Mutations at the interface of a nanobody designed against RimP

The site addressed here, on the ribosome maturation factor RimP from Lactobacillaceae, mixes nonpolar side chains with lysines, acidic residues and accessible backbone. A binder must cover the nonpolar surface without stripping water from polar groups that it cannot pair. Every structure and outcome below comes from computation, and none has been measured.

Target sequence: MAQAKNQALLDILEPIIADQGLLLWDLNIKQVGGQKTVEVLVDLPEHQNISMAQITEFTQAVNEALDSAEVDPVPGEYMLDIASPGMDRSLALPWHFAWAKDGDLAVTLALFAAKDGQKKWTGEITDLRDTGLTLQTDQEKLEVNFDEIAKAIVAVQF

Starting nanobody sequence: QVQLVESGGGSVQAGGSLRLSCAASGKTFTIYAMGWFRQAPGKEREGVAALSITLGTTYYADSVKGRFTVSLDNAKNTVYLQMNSLKPEDTALYYCAADAGDSIDFDFFDDDLYWGQGTQVTVSA

Predicted structure:
């Protein structure tokens, strides 16, 4: 699995997300410098960017909900890191690719093995299937299966 | 920076099994993918198996499909390579590699892969 699954934590977060009109981008439980960290990436729907004030308000609500929870959804000591996805937004979940296609965003794919002599491909998603996608670059179309992709990010635009 | 430490190499008879591990450590980083490469004496280094951390996808070279399995312990940032039904032609120095970056510019994939020191696998007939 690409991402850690924690349904108990999601059950706490999703009502707050809905109440504040936010979009949950991703949820990761990882080690950062030897410290267990719960990373919550949030944004606004419809390709809008969340503000620092909105992140602060969300963080306060999440801390209150976690303090009130009868069962700690993340056992042990951890840091809570709530942020936006950032400029170099990583695509990890199936709906992330649909989101990028819906917004006509260019994406960059790194492949495990070269295809036509290239491992790195940048373009717009023109077709999205359960097994893969079609990427339109400046010069050609790339047909790629998800199992050929090592990472995917939204391309930086000027 | 990311440091990679391989272990689990050794000598085994043909048909045997070995399990390699590669632990990633270091300060703050995002690891996008980890994998295994190998280099036999007199040959070029080749990709063996890899796993996308972010996508959960896996890759296997044709020569190892069905015999090797890559897996991840995400809590420990450790990737494993289970090698079954080993053949003499699998004899090589096995390297762990990681695609890890903290770049925020528009060229995400300009970072070099991080490499381990390698662990020797020897398969006797």
């Amino acid at each position: 699995m690409a991402q850690a699954k924690n349904q108990a934590l999601l059950d706490i977060l999703e009502p707050i997300i809905a109440d504040q009109g936010l979009l949950l981008w991703d949820l990761n439980i990882k080690q950062v410098g030897g410290q267990k960290t719960v990373e919550v990436l949030v944004d606004l729907p419809e390709h809008q960017n969340i503000s620092m004030a909105q992140i602060t308000e969300f963080t306060q609500a999440v801390n209150e909900a976690l303090d009130s929870a009868e069962v700690d959804p993340v056992p042990g000591e951890y840091m809570l890191d709530i942020a936006s996805p950032g400029m170099d937004r990583s695509l990890a979940l199936p709906w992330h690719f649909a989101w990028a296609k819906d917004g006509d965003l260019a994406v960059t794919l790194a492949l495990f093995a070269a295809k036509d002599g290239q491992k790195k491909w940048t373009g717009e998603i023109t077709d999205l299937r359960d097994t893969g996608l079609t990427l339109q670059t400046d010069q050609e179309k790339l047909e790629v299966n998800f199992d050929e992709i090592a990472k995917a990010i939204v391309a930086v635009q000027f | 920076q990311v440091q990679l430490v391989e272990s689990g190499g050794g000598s085994v008879q043909a048909g045997g099994s070995l399990r390699l591990s590669c632990a990633a450590s270091g300060k703050t980083f995002t690891i996008y993918a980890m994998g295994w490469f190998r280099q036999a004496p007199g040959k070029e280094r080749e990709g063996v198996a890899a796993l996308s951390i972010t996508l959960g996808t896996t890759y296997y070279a044709d020569s190892v499909k069905g015999r090797f399995t890559v897996s991840l312990d995400n809590a420990k940032n450790t990737v494993y390579l289970q090698m079954n039904s080993l053949k003499p032609e699998d004899t090589a120095l096995y390297y762990c590699a990681a695609d890890a970056g903290d770049s925020i510019d528009f060229d995400f994939f300009d970072d070099d892969l991080y490499w381990g020191q390698g662990t020797q696998v020897t398969v006797s007939a």

Residues are numbered sequentially along each chain, without an antibody numbering scheme. Each round mutates the parent sequence, meaning the best design so far, and is compared with it. All mutations are in the nanobody.

Round 1. Ile53→Leu, Asp107→Val and Phe109→Leu leave predicted affinity about the same, and the parent sequence stays. Phe109 in CDR3 lies against target Thr108, Leu109, Ala110, Lys120, Lys151 and Ile153, whereas Ile53 and Asp107 only graze the target. None of the replacements holds a lasting contact, and the pose moves. That so much packing disappears without a net penalty suggests that Phe109 is dispensable.

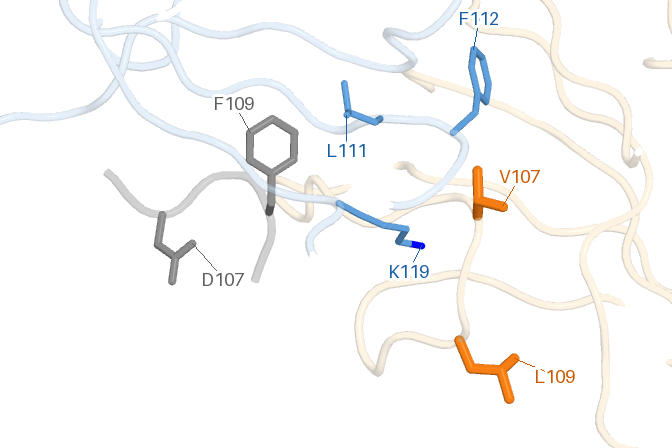
Phe109→Leu and Asp107→Val near target Leu111, Phe112 and Lys119, with old side chains gray, new ones orange and target residues blue. Dashes in these pictures mark polar contacts in a single prediction; the text follows the consensus of the predictions, so the two can differ.

Round 2. With Phe108→Ser and Phe109→Gln, the design comes out ahead in the prediction and becomes the parent sequence. Phe108 gives up its contacts with target Asp88 and Ile153, Phe109 gives up its broad patch, and both polar replacements merely brush target Lys120. Binder Asp112, however, gains a salt bridge to that lysine. Removing the rings may let this acidic loop settle against the target's positive charge.

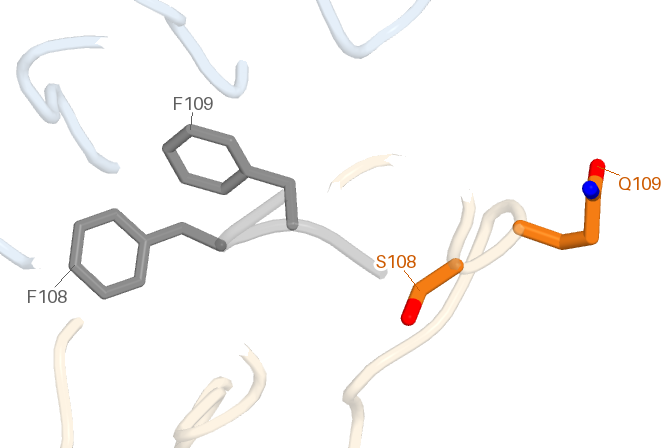
Phe109→Gln and Phe108→Ser, with no target residue near enough to be drawn.

Round 3. Thr30→Gln and Thr57→Met make no appreciable difference to predicted binding and are not kept. In CDR2, Thr57 touches target Asp147 and hydrogen-bonds to the Ile149 backbone. Methionine loses that bond but rests against Phe112, Phe146 and Asp147, while binder Asp111 gains a salt bridge to target Lys119. Gln30 only skims target Lys30. The gains and the loss may simply cancel.

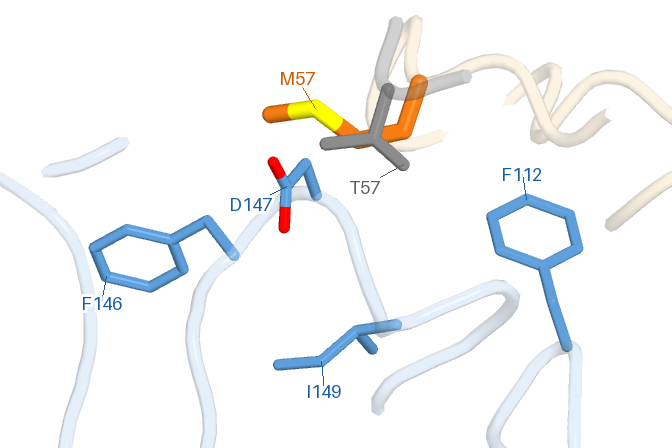
Thr57→Met among target Phe112, Phe146, Asp147 and Ile149.

Round 4. The variant carrying Ser52→Tyr, Phe106→Gly and Asp112→Phe is predicted to bind far worse, and no reliable pose emerges. In the parent sequence, Ser52 hydrogen-bonds to the backbone of target Ala150, Phe106 leans on Thr108, and Asp112 pairs with Lys120. Tyrosine may be too large for the serine's place, but the loss of a ring or a charge in CDR3 could also be responsible.

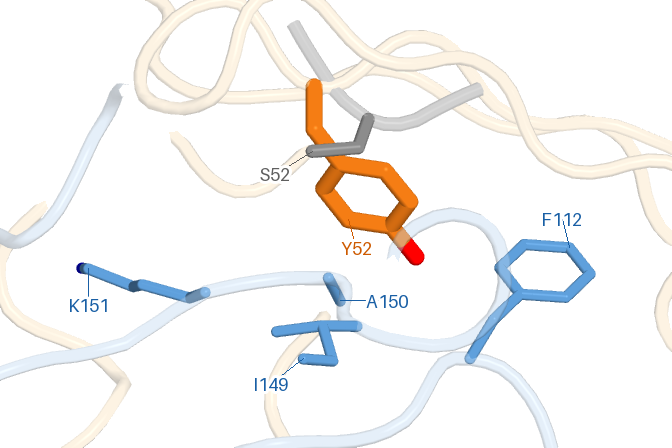
Ser52→Tyr beside target Phe112, Ile149, Ala150 and Lys151.

Round 5. Tyr32→Lys with Ile53→Ser is predicted to destabilize the complex greatly, leaving its arrangement uncertain. Tyr32 in CDR1 covers target Lys151 and Ile153, while Ile53 has no persistent partner. The likelier culprit is Lys32, which replaces a ring with a positive charge beside a target lysine.

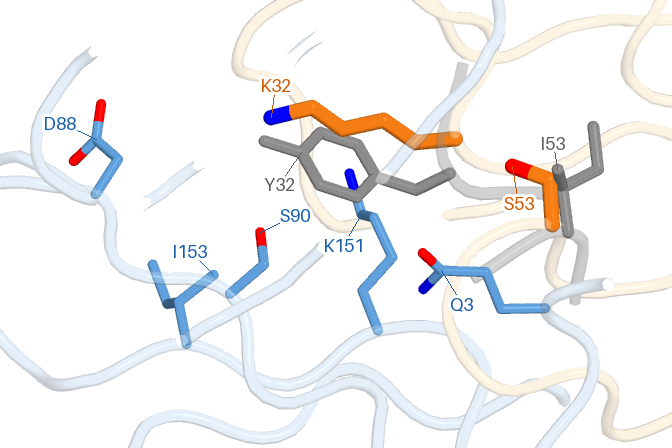
Tyr32→Lys and Ile53→Ser near target Asp88, Lys151 and Ile153.

Round 6. Predicted affinity is far lower with Ala33→Tyr, Ser52→Ile and Asp110→Gln, and the nanobody cannot be placed with confidence. Ala33 and Ser52 both adjoin target Ala150, so larger residues may crowd it, and isoleucine cannot supply the serine's hydroxyl. Asp110 has only a marginal contact with target Lys120 to lose. As in round 4, the enlargement at position 52 is not tested alone.

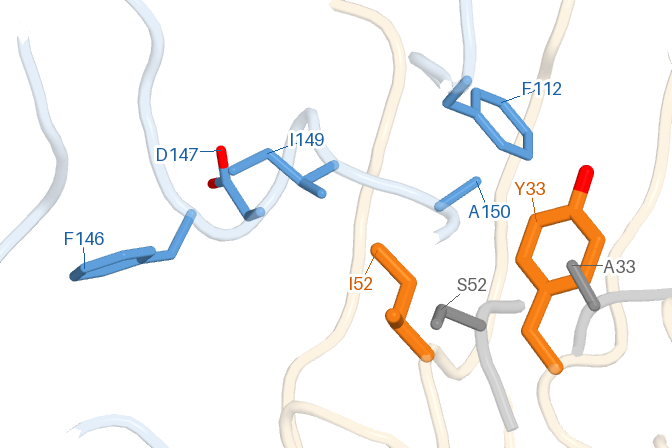
Ser52→Ile and Ala33→Tyr near target Phe112, Ile149 and Ala150.

Round 7. Leu55→Tyr and Asp112→Thr put the design far behind in the prediction, with no dependable pose. Leu55 in CDR2 nestles among target Ala92, Phe97, Ile149 and Lys151, a largely nonpolar recess that may not accommodate a phenol ring. Threonine also forfeits the salt bridge from Asp112 to target Lys120, so either mutation could account for the result.

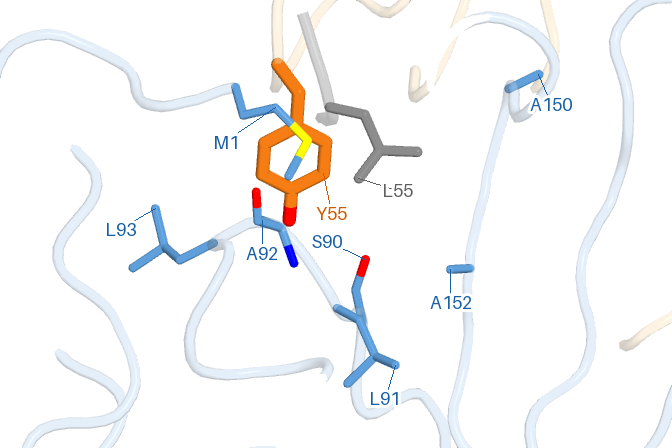
Leu55→Tyr laid onto the earlier pose, near target Leu91, Ala92 and Ala150.

Round 8. Leu55→Lys together with Asp110→Tyr is predicted to bind much worse, again without a trustworthy model of the complex. Lysine would bring a charge into the recess that leucine fills, close to target Lys151. This is a plausible cause, although Tyr110 also removes an acid from the neighborhood of target Lys120.

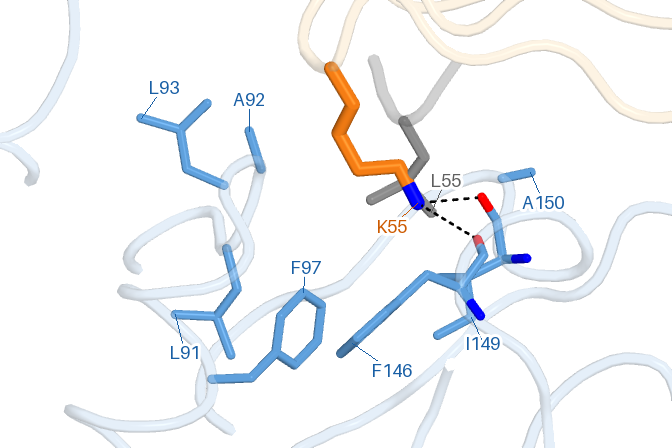
Leu55→Lys among target Ala92, Phe97 and Ile149.

Round 9. For Tyr32→Trp and Ile53→Leu, predicted affinity is lower. Tryptophan keeps the tyrosine's contact with target Lys151 but trades Ile153 for Ala150, and position 53 remains unengaged. The nanobody shifts, bringing Leu55 against target Ala150 and breaking the salt bridge between binder Asp112 and target Lys120. Since Leu53 also appears in the neutral round 1, the larger ring is the more probable cause.

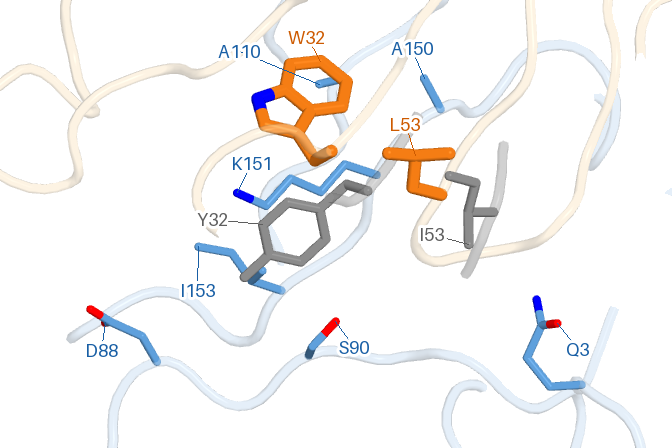
Tyr32→Trp and Ile53→Leu near target Ala150, Lys151 and Ile153.

Round 10. Leu51→Trp, Asp99→Gln and Gly101→Tyr are predicted to destabilize the complex severely, and no convincing pose remains. Asp99 in CDR3 forms a salt bridge with target Lys151 that neutral glutamine cannot reproduce. Leu51 scarcely reaches target Phe112 and Gly101 has no regular contact, but large rings at these positions could distort their loops.

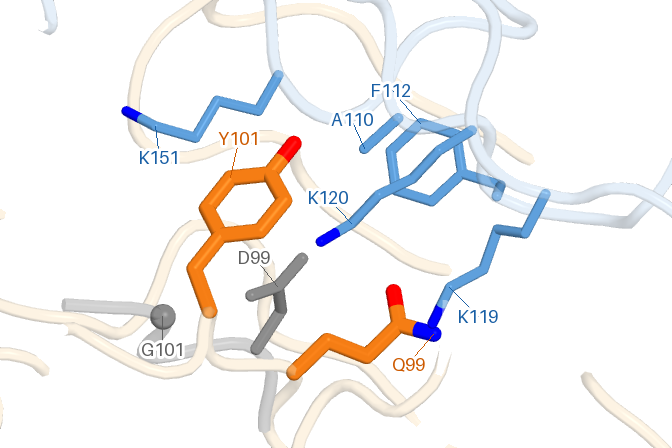
Asp99→Gln and Gly101→Tyr near target Phe112, Lys120 and Lys151.

Round 11. The combination of Thr30→Tyr, Tyr59→Ile and Phe106→Ile comes out far behind in the prediction. Tyr59 in CDR2 spans target Phe112 and Ala113, whereas isoleucine reaches only Phe112. Position 106 loosens its hold on target Thr108, and position 30 stays unengaged. In the altered pose, binder Phe29, Tyr32 and Thr57 gain packing, but the salt bridges from Asp99 to target Lys151 and from Asp112 to target Lys120 break. The new packing apparently does not compensate.

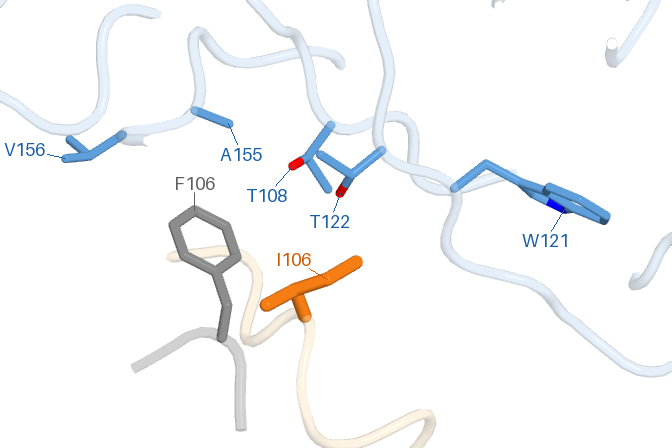
Phe106→Ile near target Thr108, Trp121 and Ala155.

Round 12. With Leu51→Glu and Leu55→Pro, the nanobody is predicted to bind far worse and finds no well-defined position. Proline would fill less of the recess at target Phe97 and Ile149, and it constrains the CDR2 backbone. Glutamate adds a charge where Leu51 only grazes target Phe112. Their effects cannot be separated.

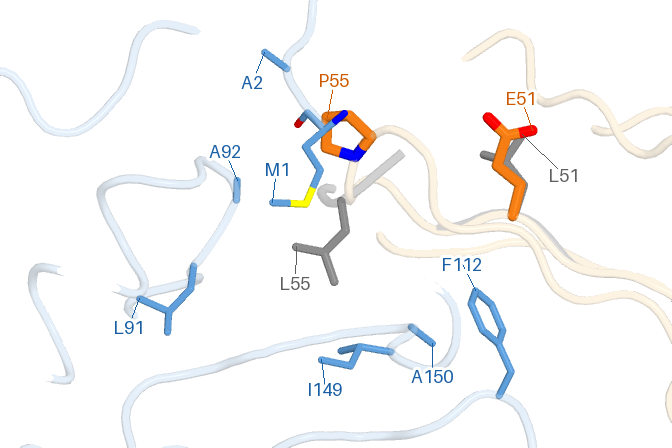
Leu55→Pro and Leu51→Glu laid onto the earlier pose, near target Ala92, Phe112 and Ile149.

Round 13. Ala50→Gly, Phe106→Thr and Ser108→Asp are predicted to stabilize the complex, and all three enter the parent sequence. Position 106 exchanges target Thr108 for Lys120 and Trp121. Asp108, like the serine, only brushes Lys120, though its charge is complementary. Glycine weakens the contact of position 50 with target Phe112, while binder Ala33 closes on Ala150 and Leu55 leaves Lys151. A more polar CDR3 may fit better around Lys120, but no single mutation can be credited.

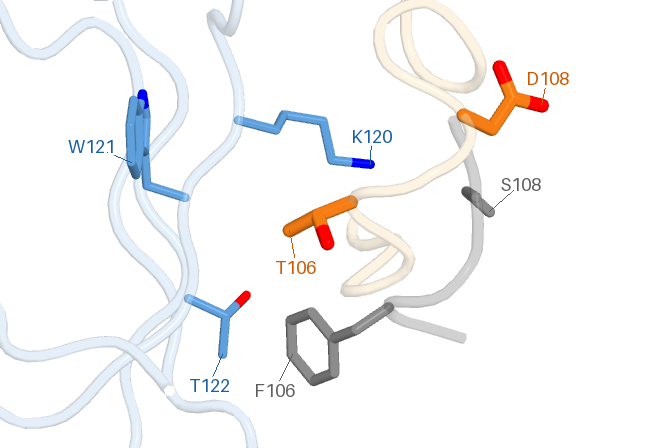
Phe106→Thr and Ser108→Asp beside target Lys120, Trp121 and Thr122.

Round 14. Asp105→Asn, Thr106→Phe and Gln109→Phe give a much lower predicted affinity. In the new parent sequence, all three positions engage target Lys120: Asp105 through a backbone hydrogen bond, Thr106 by packing, and Gln109 by hydrogen bonds to the backbone there and at Lys119. After mutation the pose changes, Asn105 and Phe106 lose contact, and Phe109 only skims Lys120. Dismantling this network probably explains the decline.

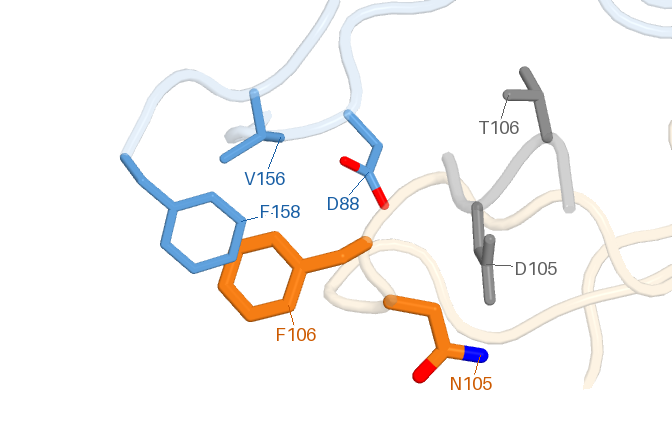
Thr106→Phe and Asp105→Asn, with target Asp88, Val156 and Phe158.

Round 15. The design with Leu51→Arg, Leu55→Ile and Tyr59→Trp is predicted to bind better and takes over as the parent sequence. Tryptophan keeps the tyrosine's contacts with target Phe112 and Ala113 and extends to Asp147 and Glu148. Ile55 retains Phe97 and Ile149 while exchanging Ala92 for Lys151. Arg51, like leucine, hardly reaches Phe112. Binder Thr57 gains packing and a backbone hydrogen bond at target Phe146, and Asp102 meets target Ile153. Broader coverage by CDR2 is a reasonable explanation, though the mutations are not isolated.

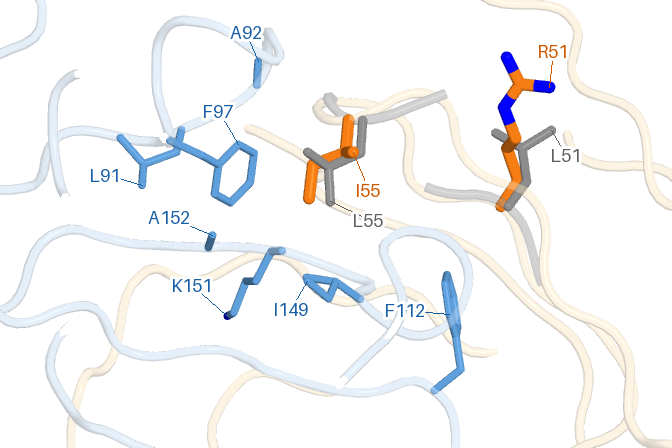
Leu55→Ile and Leu51→Arg near target Phe97, Phe112, Ile149 and Lys151.

Round 16. Gly50→Tyr, Ile55→Leu and Asp112→Tyr leave the design far behind in the prediction, with its pose unresolved. Leucine serves at position 55 in earlier parent sequences, so suspicion falls on the tyrosines. One adds bulk where Gly50 lies near target Phe112, and the other removes the salt bridge that Asp112 now makes with target Lys151.

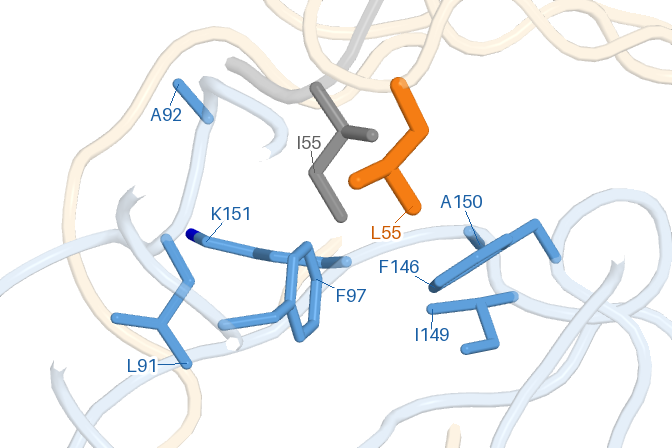
Ile55→Leu among target Phe97, Ile149 and Lys151.

Round 17. Predicted affinity is essentially unchanged by Gly101→Pro and Gln109→Phe, and the parent sequence stands. Proline loses the glycine's backbone hydrogen bond to target Lys151. Phenylalanine replaces the glutamine's hydrogen bonds with packing against target Ala110, Lys119, Lys120 and Ala150. As the pose adjusts, binder Asp105 and Thr106 form new polar contacts with Lys120, and Asp102 leaves the like-charged target Asp88. Phe109 is thus tolerated here, which suggests that it does not alone explain round 14.

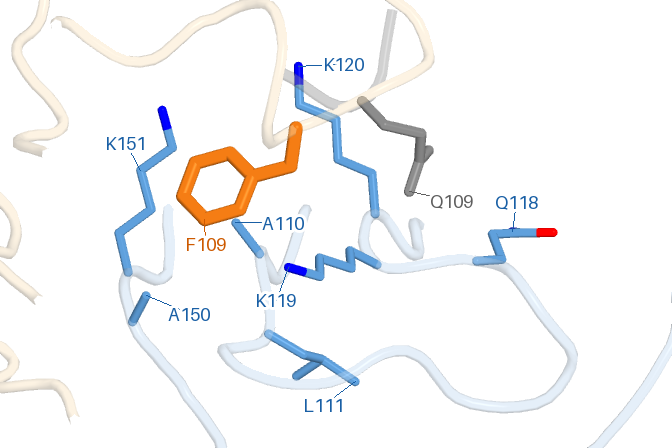
Gln109→Phe near target Ala110, Lys119, Lys120 and Ala150.

The best design is that of round 15, which is predicted to bind far better than the start and has a confidently modelled interface. It carries Ala50→Gly, Leu51→Arg, Leu55→Ile, Tyr59→Trp, Phe106→Thr, Phe108→Asp and Phe109→Gln.

Final nanobody sequence: QVQLVESGGGSVQAGGSLRLSCAASGKTFTIYAMGWFRQAPGKEREGVAGRSITIGTTWYADSVKGRFTVSLDNAKNTVYLQMNSLKPEDTALYYCAADAGDSIDTDDQDDDLYWGQGTQVTVSA

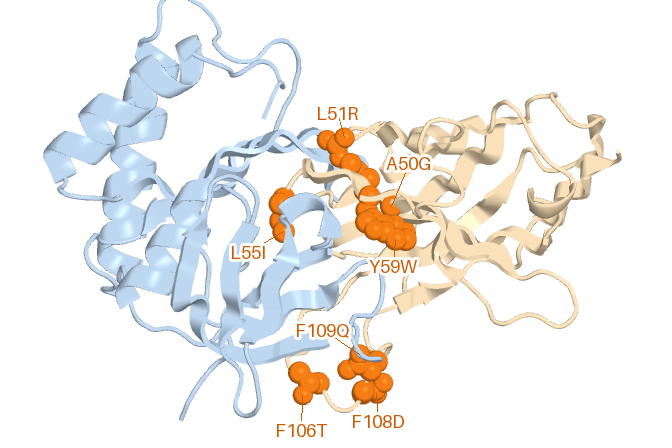
The final complex, with the target pale blue, the binder pale orange and side chains that differ from the start as orange spheres.

For this target, the predictions favor a closely fitted CDR1 and CDR2 alongside a polar, acidic CDR3. The binder's Tyr32 covers target Lys151 and Ile153, small Ala33 and Ser52 lie against Ala150, and a branched aliphatic residue at 55 meets Phe97 and Ile149. Thr57 hydrogen-bonds to the target backbone, although methionine is tolerated, and a large aromatic residue at 59 covers Phe112 and Ala113. In CDR3, Asp99 and Asp112 pair with target Lys151, Asp110 with Lys119, and Asp111 with Lys120, around which residues 103, 105, 106, 108 and 109 add hydrogen bonds and packing.

The predictions disfavor bulky residues at 33, 50 and 52, lysine or tryptophan at 32, tyrosine, lysine or proline at 55, and loss of the acids at 99 and 112. Each warning rests on combined mutations and is therefore an inference. Aromatic residues at 106, 108 and 109 appear unnecessary, since the design with the best predicted affinity has replaced them all with polar side chains.